The target is HypA, a gammaproteobacterial maturation factor that helps deliver nickel to hydrogenases. The site runs along an exposed strand near its C-terminus and takes in the neighboring N-terminal helix and several loops. The starting binder, an 88-residue miniprotein, pairs its second strand with that target strand and lays its second and third helices alongside.

Target sequence: MHELSLCQNLIDQLTDLTNTHHAVAVARVEVQVGVLSGVEAQLLQSAFTLARAGTVADAAELITEVTTPRVSCRWCGAESDTPPNNLCCLACDSFDTQLIRGHELILARVELVKNEPLTL

Starting binder: QTLKELLEEAKELVEENKDKDWDDIDFTVKDLDNGYLSITFEESANILLFNLMNFLYAYEDDIYEEFSEEALELVLKEIIKEFKKAIQ

The two are predicted to dock like this:
């Protein structure tokens, strides 16, 4: 499963981040996921739940923000929100477009649990 | 231009940049005063390199088999462009 392999890689990075900042665990992970990224957000959530077990992210919440495709037309200059299967300009039907959104796979934010001494 | 050429360029960019340390420059650490640290990543070169590497993983694992070569070219062109901009 592609999403499981991605989560294993993500957890390796979270482990390094946790160690670098002398934290004890990951509490929250926020990722932007484009529909064109090759990753399905719902499958990523399920894969993360499996992959996090026994790691620094064992109790972490994964938050996914899904982005949808948007293109800029090189012919007419219009921007269009497109379906993923047709990345053409909706104003003039040109196929000469540049993708400006929907490709993202970005680790945007992490919350780490600080290493704090127990009181009481 | 072609998907093959873009993939070669992506692999070269990863090889040239994989050993660079950009982590401390390209994120913000904030103590939330509730027992948590918040780390926000600012479209750093390291994050964009990660995006590029994940595209290559997905491509080699046949995840994109239902995507047209034209769509993959558009995706990869933009990922490469963003990474190159970040390392200037």
């Amino acid at each position: 499963m592609h999403e499981l392999s991605l989560c294993q890689n993500l957890i390796d990075q979270l482990t390094d981040l946790t160690n670098t900042h002398h934290a004890v665990a990951v509490a929250r992970v926020e990722v932007q996921v484009g529909v064109l990224s090759g990753v399905e957000a719902q499958l990523l959530q399920s894969a993360f739940t499996l992959a996090r077990a026994g790691t620094v992210a064992d109790a972490a919440e994964l938050i996914t923000e899904v982005t949808t495709p948007r293109v800029s037309c090189r012919w007419c200059g219009a921007e269009s929100d497109t379906p993923p299967n047709n990345l053409c300009c909706l104003a003039c039907d040109s196929f000469d477009t540049q993708l400006i959104r929907g490709h993202e796979l970005i680790l945007a934010r992490v919350e780490l649990v600080k290493n704090e001494p127990l009181t009481l | 231009q072609t998907l093959k050429e873009l993939l070669e360029e992506a692999k070269e960019l990863v090889e040239e940049n994989k050993d660079k340390d950009w982590d401390d420059i390209d994120f913000t650490v904030k103590d939330l005063d509730n027992g948590y640290l918040s780390i926000t990543f600012e479209e750093s070169a390291n994050i964009l390199l990660f995006n590029l590497m994940n595209f290559l993983y997905a491509y080699e694992d046949d995840i994109y088999e239902e995507f047209s070569e034209e769509a993959l070219e558009l995706v990869l062109k933009e990922i490469i462009k963003e990474f190159k901009k970040a390392i200037q």

All structures and changes in binding here are predicted, not measured. Every mutation is in the binder, and each variant is built on and compared with the incumbent, the best design so far.

## Variant 1

F27M, D31E and I39K come first. Loop residue Phe27 rests on the target's His21, and first-strand Asp31 makes a salt bridge with its Lys114. Ile39, on the pairing strand, packs against target Leu17, His21 and Leu112.

The predicted association is strongly disfavored relative to the starting design, which stays. No reliable binding pose emerges, so there are no new contacts to read. Putting a charged lysine into a largely hydrophobic patch is the likeliest cause.

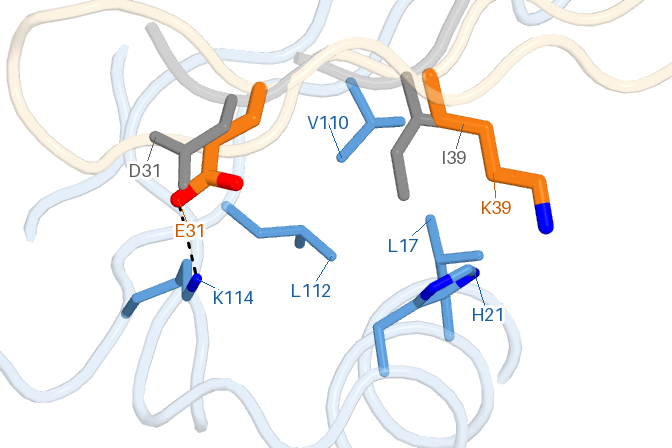
I39K and D31E with target Leu17, His21, Val110, Leu112 and Lys114, showing old side chains in gray, new ones in orange and target residues in blue. Only one of the repeated predictions is pictured each time, with dashes for its possible hydrogen bonds; only those that persist from model to model count as bonds in the text.

## Variant 2

The binder is changed by T40D, I47M and A71N. Strand residue Thr40 grazes target Ala108 and Arg109, second-helix Ile47 has no stable partner, and third-helix Ala71 touches target Leu87.

What follows is a predicted enhancement of binding, and all three mutations carry forward. Asp40 forms a salt bridge with target Arg109, Met47 reaches Leu107, and Asn71 stays on Leu87. Both charge pairing and extra hydrophobic contact could contribute.

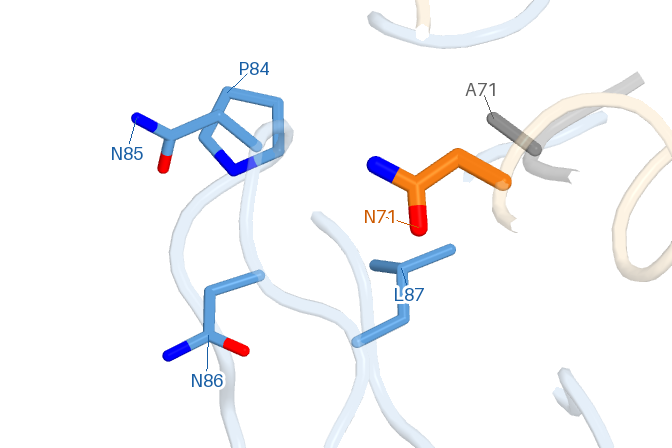
A71N beside target Pro84, Asn85, Asn86 and Leu87.

## Variant 3

Next are N51Q, E70I and E78Q. Second-helix Asn51 lies against target Leu105, and Glu70 only brushes Phe95. Third-helix Glu78 hydrogen-bonds to target Gln98 and packs on Leu99 and His103.

Predicted binding improves, making this the incumbent. The longer Gln51 reaches target Glu104 and hydrogen-bonds to the Leu105 backbone, a plausible source of the gain. Gln78 keeps the glutamate's contacts without its charge, while Ile70 finds no lasting partner.

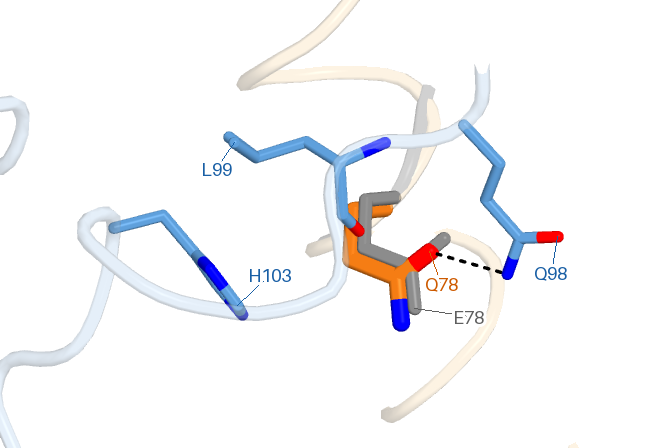
E78Q with target Gln98, Leu99 and His103.

## Variant 4

F41D and Q78A alter separate patches. Phe41, just past the pairing strand, sits among target Leu17, Leu107, Ala108 and Val110 and makes a backbone hydrogen bond to Ala108. Gln78 engages target Gln98, Leu99 and His103.

The modelled association is strongly disfavored, and the incumbent stands. The pose shifts, Asp41 loses hold of the target, and Ala78 retains only His103. A carboxylate is probably a poor occupant of the phenylalanine's hydrophobic site, though shortening residue 78 may also cost.

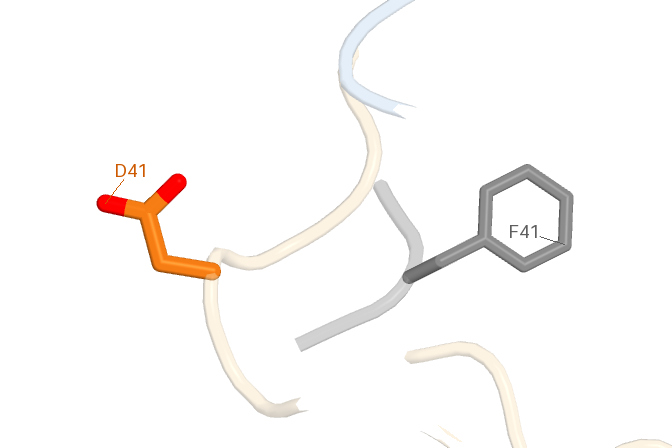
F41D, with the old binder superposed on the new pose and no target residue near enough to draw.

## Variant 5

The mutations are D31Y and L32Q. Asp31 pairs with target Lys114, while Leu32, in the following loop, skims target Arg109 and Glu111.

The expected result is impaired binding, so neither is kept. Both new side chains lack steady contacts. Since Leu32 had little to lose, the missing salt bridge is the more natural explanation.

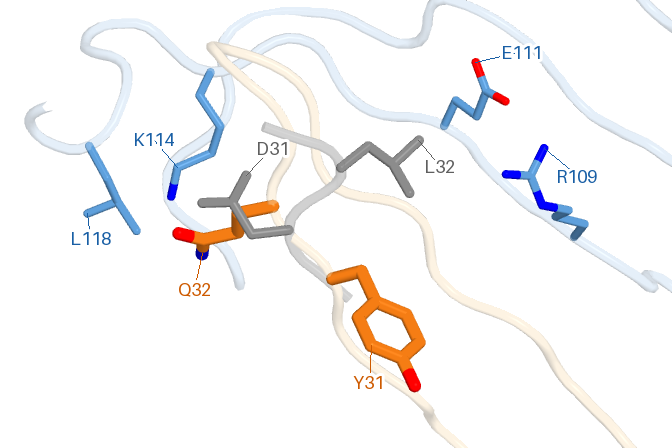
L32Q and D31Y with target Arg109, Glu111, Lys114 and Leu118.

## Variant 6

This variant carries F27Y and I70K. In the incumbent, Phe27 only just reaches target His21, and Ile70 has no regular contact.

Computed binding improves, and the variant takes over. Tyr27 packs against target Leu17 and His21 and hydrogen-bonds to the histidine, while Lys70 merely grazes Phe95. The contacts point to the tyrosine, whose hydroxyl adds a polar interaction to the ring's packing, but the two mutations are not separated.

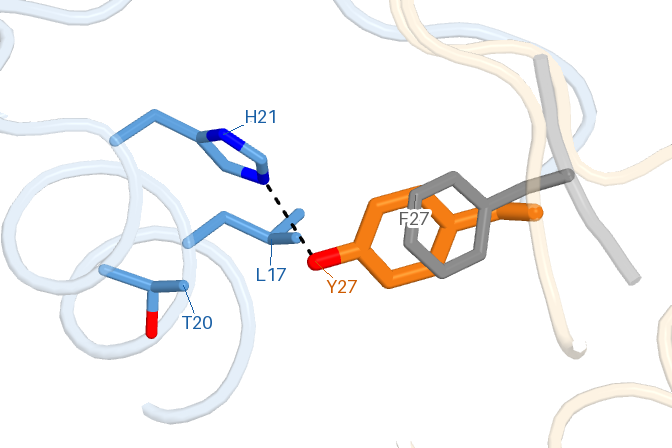
F27Y with target Leu17, Thr20 and His21.

## Variant 7

Here we have D24P, L37E and N46L. Loop residue Asp24 makes no steady contact, and second-helix Asn46 brushes target Gln13. Strand residue Leu37 pairs with the backbone of target Leu112 and packs on Lys114.

The predicted association is disfavored relative to the incumbent, which remains. Pro24 and Leu46 engage nothing consistently. Glu37 gains a hydrogen bond to target His21 and a salt bridge to Lys114, but the binder's Asp31 and Gly35 both let go of that lysine. The new bridge seems to come at the expense of existing interactions.

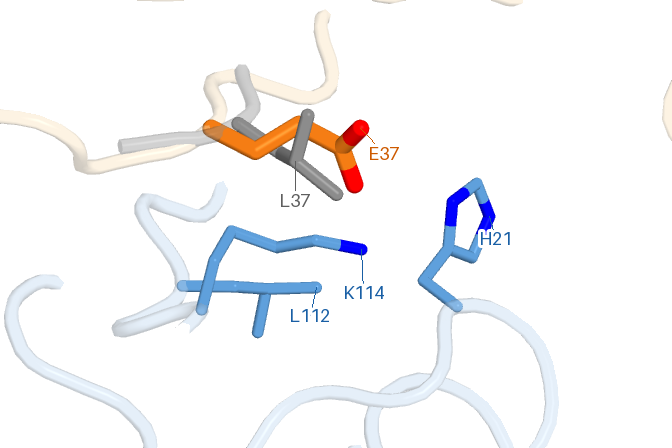
L37E with target His21, Leu112 and Lys114.

## Variant 8

The binder receives I39V, F41L and A58G. Ile39 packs on target His21 and Leu112, Phe41 fills the patch around Leu17 and Val110, and second-helix Ala58 barely reaches His2.

Impaired binding is predicted, and the variant is dropped. Val39 trades target His21 for Leu17, and Leu41 loses Leu17 and Val110, although both keep their backbone hydrogen bonds. Smaller side chains probably fill this surface less well, and Gly58 may loosen its helix.

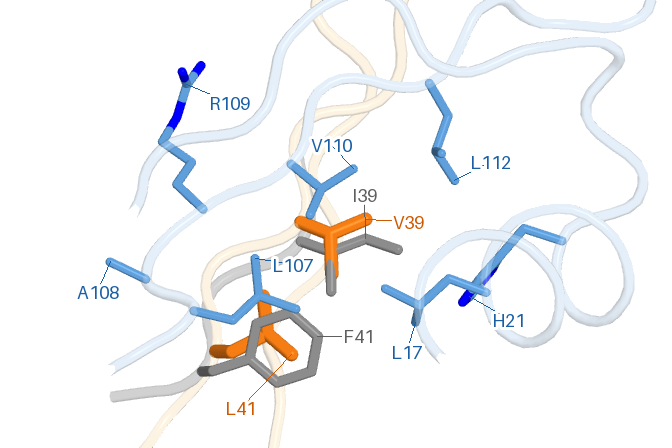
F41L and I39V with target Leu17, His21, Leu107 through Val110, and Leu112.

## Variant 9

L37E and N46L now come with S38A. Leu37 lies on target Lys114, Asn46 is marginally near Gln13, and strand residue Ser38 hydrogen-bonds to Arg109.

Modelled binding worsens, leaving the incumbent in place. Leu46 packs on target Gln13, but Ala38 cannot make the serine's hydrogen bond. Glu37 again takes up target Lys114 while binder Asp31 and Gly35 lose it, which supports the idea of competition for the lysine.

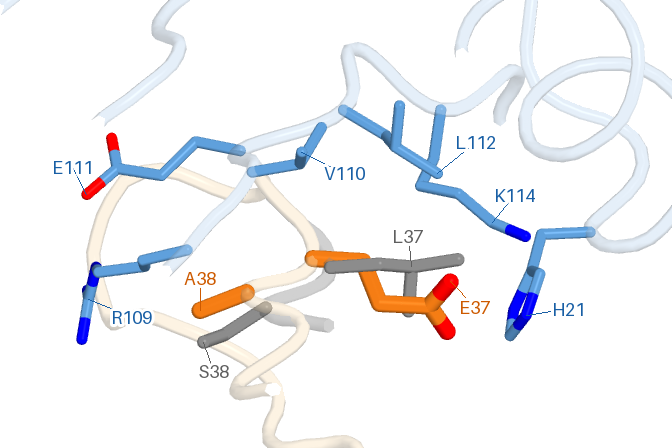
L37E and S38A with target His21, Arg109 through Leu112, and Lys114.

## Variant 10

Y27F, Q51D and K70E are combined. Tyr27 contacts target Leu17 and His21, Gln51 packs on Glu104 and Ile106 and bonds to the Leu105 backbone, and Lys70 skims Phe95.

The computed association is disfavored, and nothing carries forward. Phe27 keeps only its packing on target His21, Asp51 hardly reaches Leu105, and Glu70 has no stable partner. The lost hydrogen bonds probably matter. Aspartate is shorter than glutamine and has no side-chain donor.

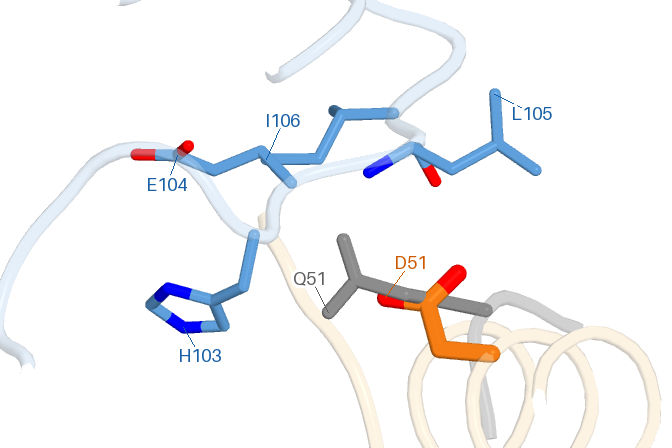
Q51D with target His103 through Ile106.

## Variant 11

The changes are N54I and Q78Y. Second-helix Asn54 rests on target Leu105, and Gln78 bonds to Gln98 while lying against Leu99 and His103.

A large impairment is predicted, so the incumbent stays. Ile54 adds contact with target His2, but Tyr78 keeps only His103. Binder Lys81 also loses a hydrogen bond to target Gln98, and Gln51 switches its backbone partner from Leu105 to His103. As with alanine, residue 78 gives up Gln98 and Leu99, suggesting that both length and polarity count there.

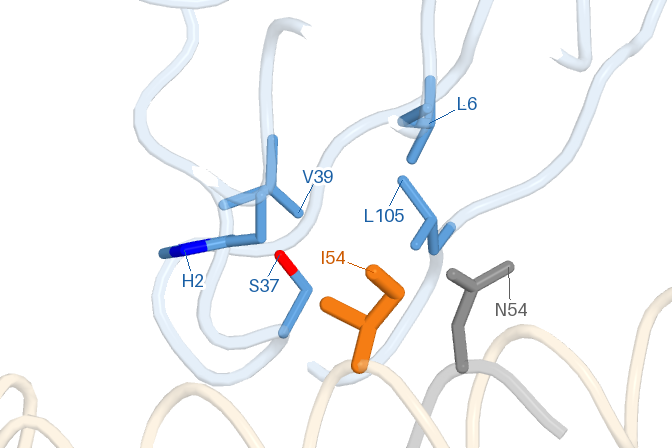
N54I with target His2, Leu6, Ser37, Val39 and Leu105.

## Variant 12

D24P and L37E appear as a pair. Asp24 has no regular partner, and Leu37 contacts target Leu112 and Lys114.

Predicted binding worsens sharply, and the pair is discarded. Pro24 stays unengaged, while Glu37 once more bridges to target Lys114 as binder Asp31 loses it. The drop is larger than in variant 7, which also had N46L, and the contacts do not clearly explain why.

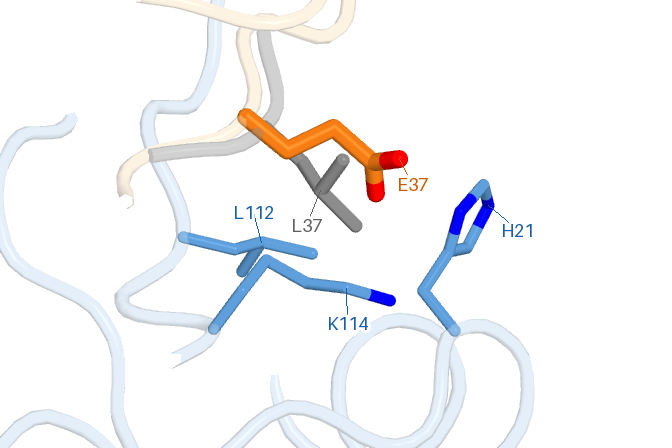
L37E beside target His21, Leu112 and Lys114.

## Variant 13

D24P is now joined by N54Q. Asp24 holds no steady contact, and Asn54 touches target Leu105.

The modelled association is disfavored, and the incumbent is retained. Gln54 keeps target Leu105 and adds Leu6, while binder Asn71 moves its hydrogen bond from the Pro84 backbone to that of Leu87. These small changes offer no clear cause. Pro24 still has no partner, but it could strain its own loop.

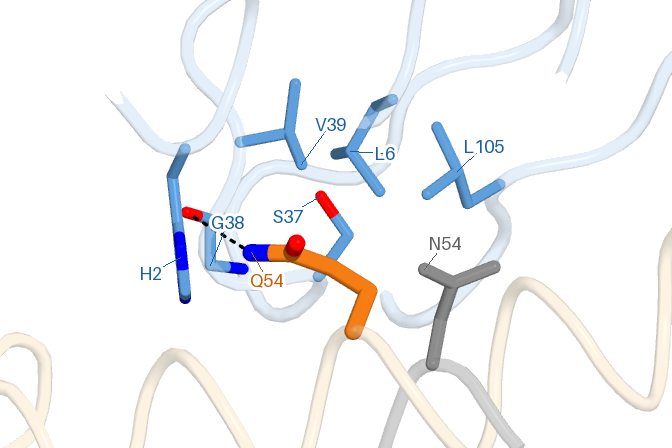
N54Q with target His2, Leu6, Ser37, Gly38, Val39 and Leu105.

## Variant 14

The binder takes D31W, Y36D and M47T. Asp31 bridges to target Lys114, strand residue Tyr36 covers Ala27 and Val113, and Met47 touches Leu107.

The predicted effect is impairment, so these are set aside. Trp31 packs on target Lys114 but cannot pair with its charge. Asp36 bonds to that lysine's backbone and leaves Ala27, binder Gly35 loses its own backbone bond there, and Thr47 exchanges Leu107 for Ile106. The lost salt bridge and reduced hydrophobic cover may both contribute.

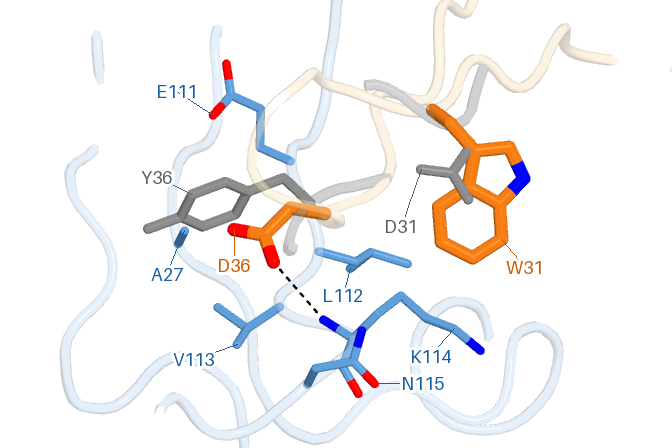
Y36D and D31W with target Ala27 and Glu111 through Asn115.

## Variant 15

F67Q and L74F lie toward the other end of the interface. Loop residue Phe67 packs on target Leu36, and third-helix Leu74 on Leu87.

Computed binding worsens greatly, and the incumbent stands. Gln67 only skims target Leu36 and Pro84, whereas Phe74 still meets Leu87. Losing the aromatic cover over Leu36 is a likely cost, although the bulkier residue 74 might also fit poorly.

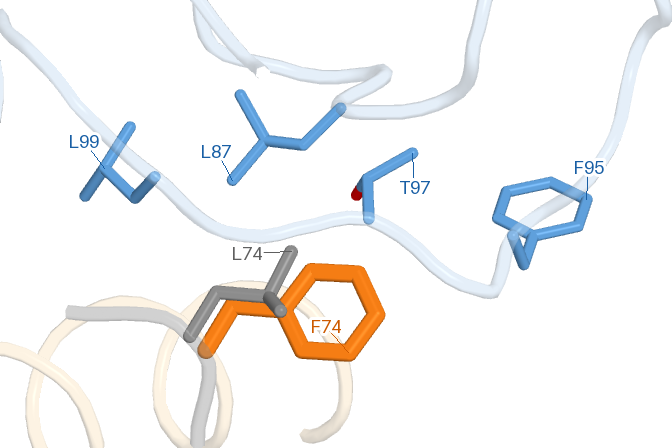
L74F with target Leu87, Phe95, Thr97 and Leu99.

## Variant 16

This variant has A58H, I63Y and K70V. Ala58 grazes target His2, loop residue Ile63 packs on His2 and Gly38, and Lys70 brushes Phe95.

The predicted association is strongly disfavored, and none is adopted. His58 packs on target His2 and Gly38 and bonds to the Gly38 backbone, Tyr63 loses His2, and Val70 packs on Phe95. The added contacts do not account for the outcome. Two enlarged side chains may be crowding the same corner.

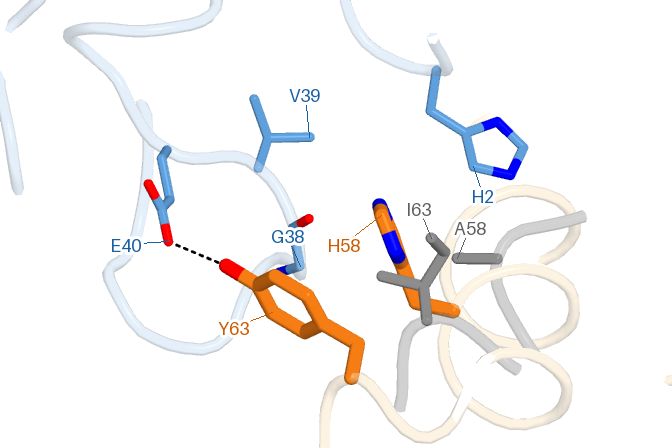
I63Y and A58H with target His2, Gly38, Val39 and Glu40.

## Variant 17

The mutations are Y36L, V75E and E82K. Tyr36 lies over target Ala27 and Val113. On the third helix, Val75 packs against target Leu36 and Leu99, and Glu82 hydrogen-bonds to His103.

A severe impairment is expected, so the incumbent remains. The pose shifts, binder Leu36 keeps only target Val113, and neither Glu75 nor Lys82 stays in contact. Placing a charge between two target leucines is probably costly, and reversing the charge beside His103 may compound it.

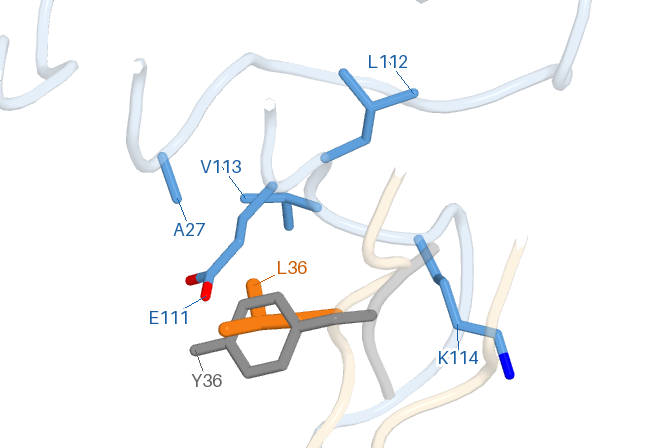
Y36L with target Ala27 and Glu111 through Lys114.

## Variant 18

S38R, D40R and L74I come together. Ser38 bonds to target Arg109, Asp40 by now only grazes Ala108, and Leu74 rests on Leu87.

Predicted binding holds at about the same level, and the incumbent is kept. Arg38 forms a salt bridge with target Glu111, Arg40 sits close to the like-charged Arg109, and Ile74 preserves the Leu87 contact. Attraction and repulsion may cancel, or these positions may simply be tolerant.

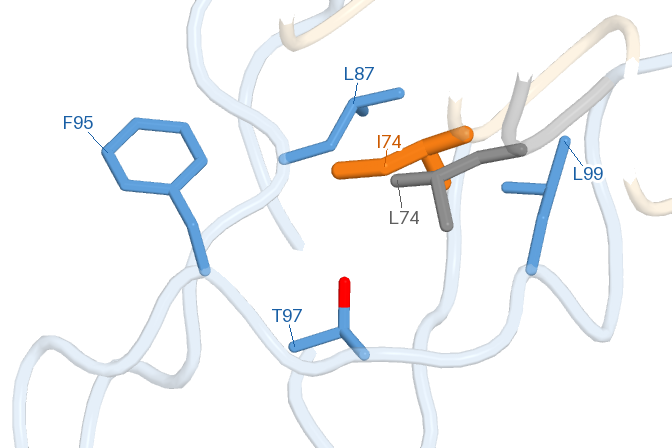
L74I with target Leu87, Phe95, Thr97 and Leu99.

## Variant 19

L37Y and I39G both alter the pairing strand. Leu37 packs on target Lys114 and Ile39 on His21 and Leu112, and each makes a backbone hydrogen bond to the target strand.

The modelled association is strongly disfavored, and the variant is not kept. Both backbone bonds survive and Tyr37 adds packing on target Leu112, but Gly39 has no side chain to cover the patch. Strand pairing alone appears insufficient, and glycine may also destabilize the strand.

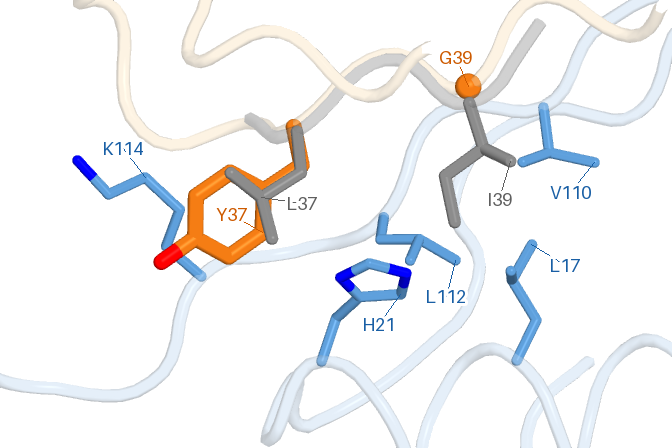
L37Y and I39G with target Leu17, His21, Val110, Leu112 and Lys114.

## The resulting design

The best design overall is variant 6, which carries F27Y, T40D, I47M, N51Q, E70K, A71N and E78Q relative to the start. It is predicted to bind far better than the starting binder, with a confidently modelled interface.

Final binder: QTLKELLEEAKELVEENKDKDWDDIDYTVKDLDNGYLSIDFEESANMLLFQLMNFLYAYEDDIYEEFSEKNLELVLKQIIKEFKKAIQ

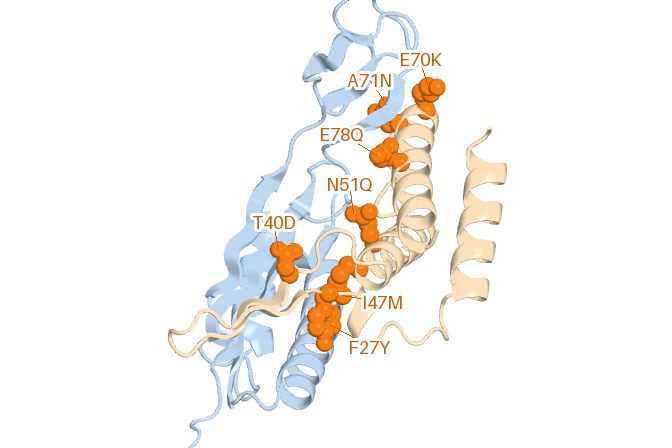
The whole final complex, with the target in pale blue, the binder in pale orange and side chains that differ from the start as orange spheres.

Because mutations came in groups, preferences at single positions are inferences. The predictions favor a binder strand paired with the target's backbone from Ala108 to Lys114 and backed by substantial hydrophobic side chains. Ile39 and Phe41 cover the patch around target Leu17, Val110 and Leu112, and Tyr36 covers Ala27 and Val113. Target Lys114 appears best served by binder Asp31, with an uncharged Leu37 beside it.

Farther along, the predictions favor hydrophobic Ile63, Phe67 and Val75 against target His2, Leu36 and Leu99, an aliphatic residue 74 on Leu87, and Met47 on Leu107. Around these, they favor polar groups with the reach to hydrogen-bond: binder Tyr27 to target His21, Gln51 to the Leu105 backbone, Gln78 to Gln98, and Glu82 to His103. Binder positions 38 and 40 seem more permissive.

The predictions argue against charges at binder positions 39, 41 and 75, smaller side chains at 39 and 41, a competing acid at 37, and added bulk at 58 and 63 together. New contacts are often not enough when they displace established ones.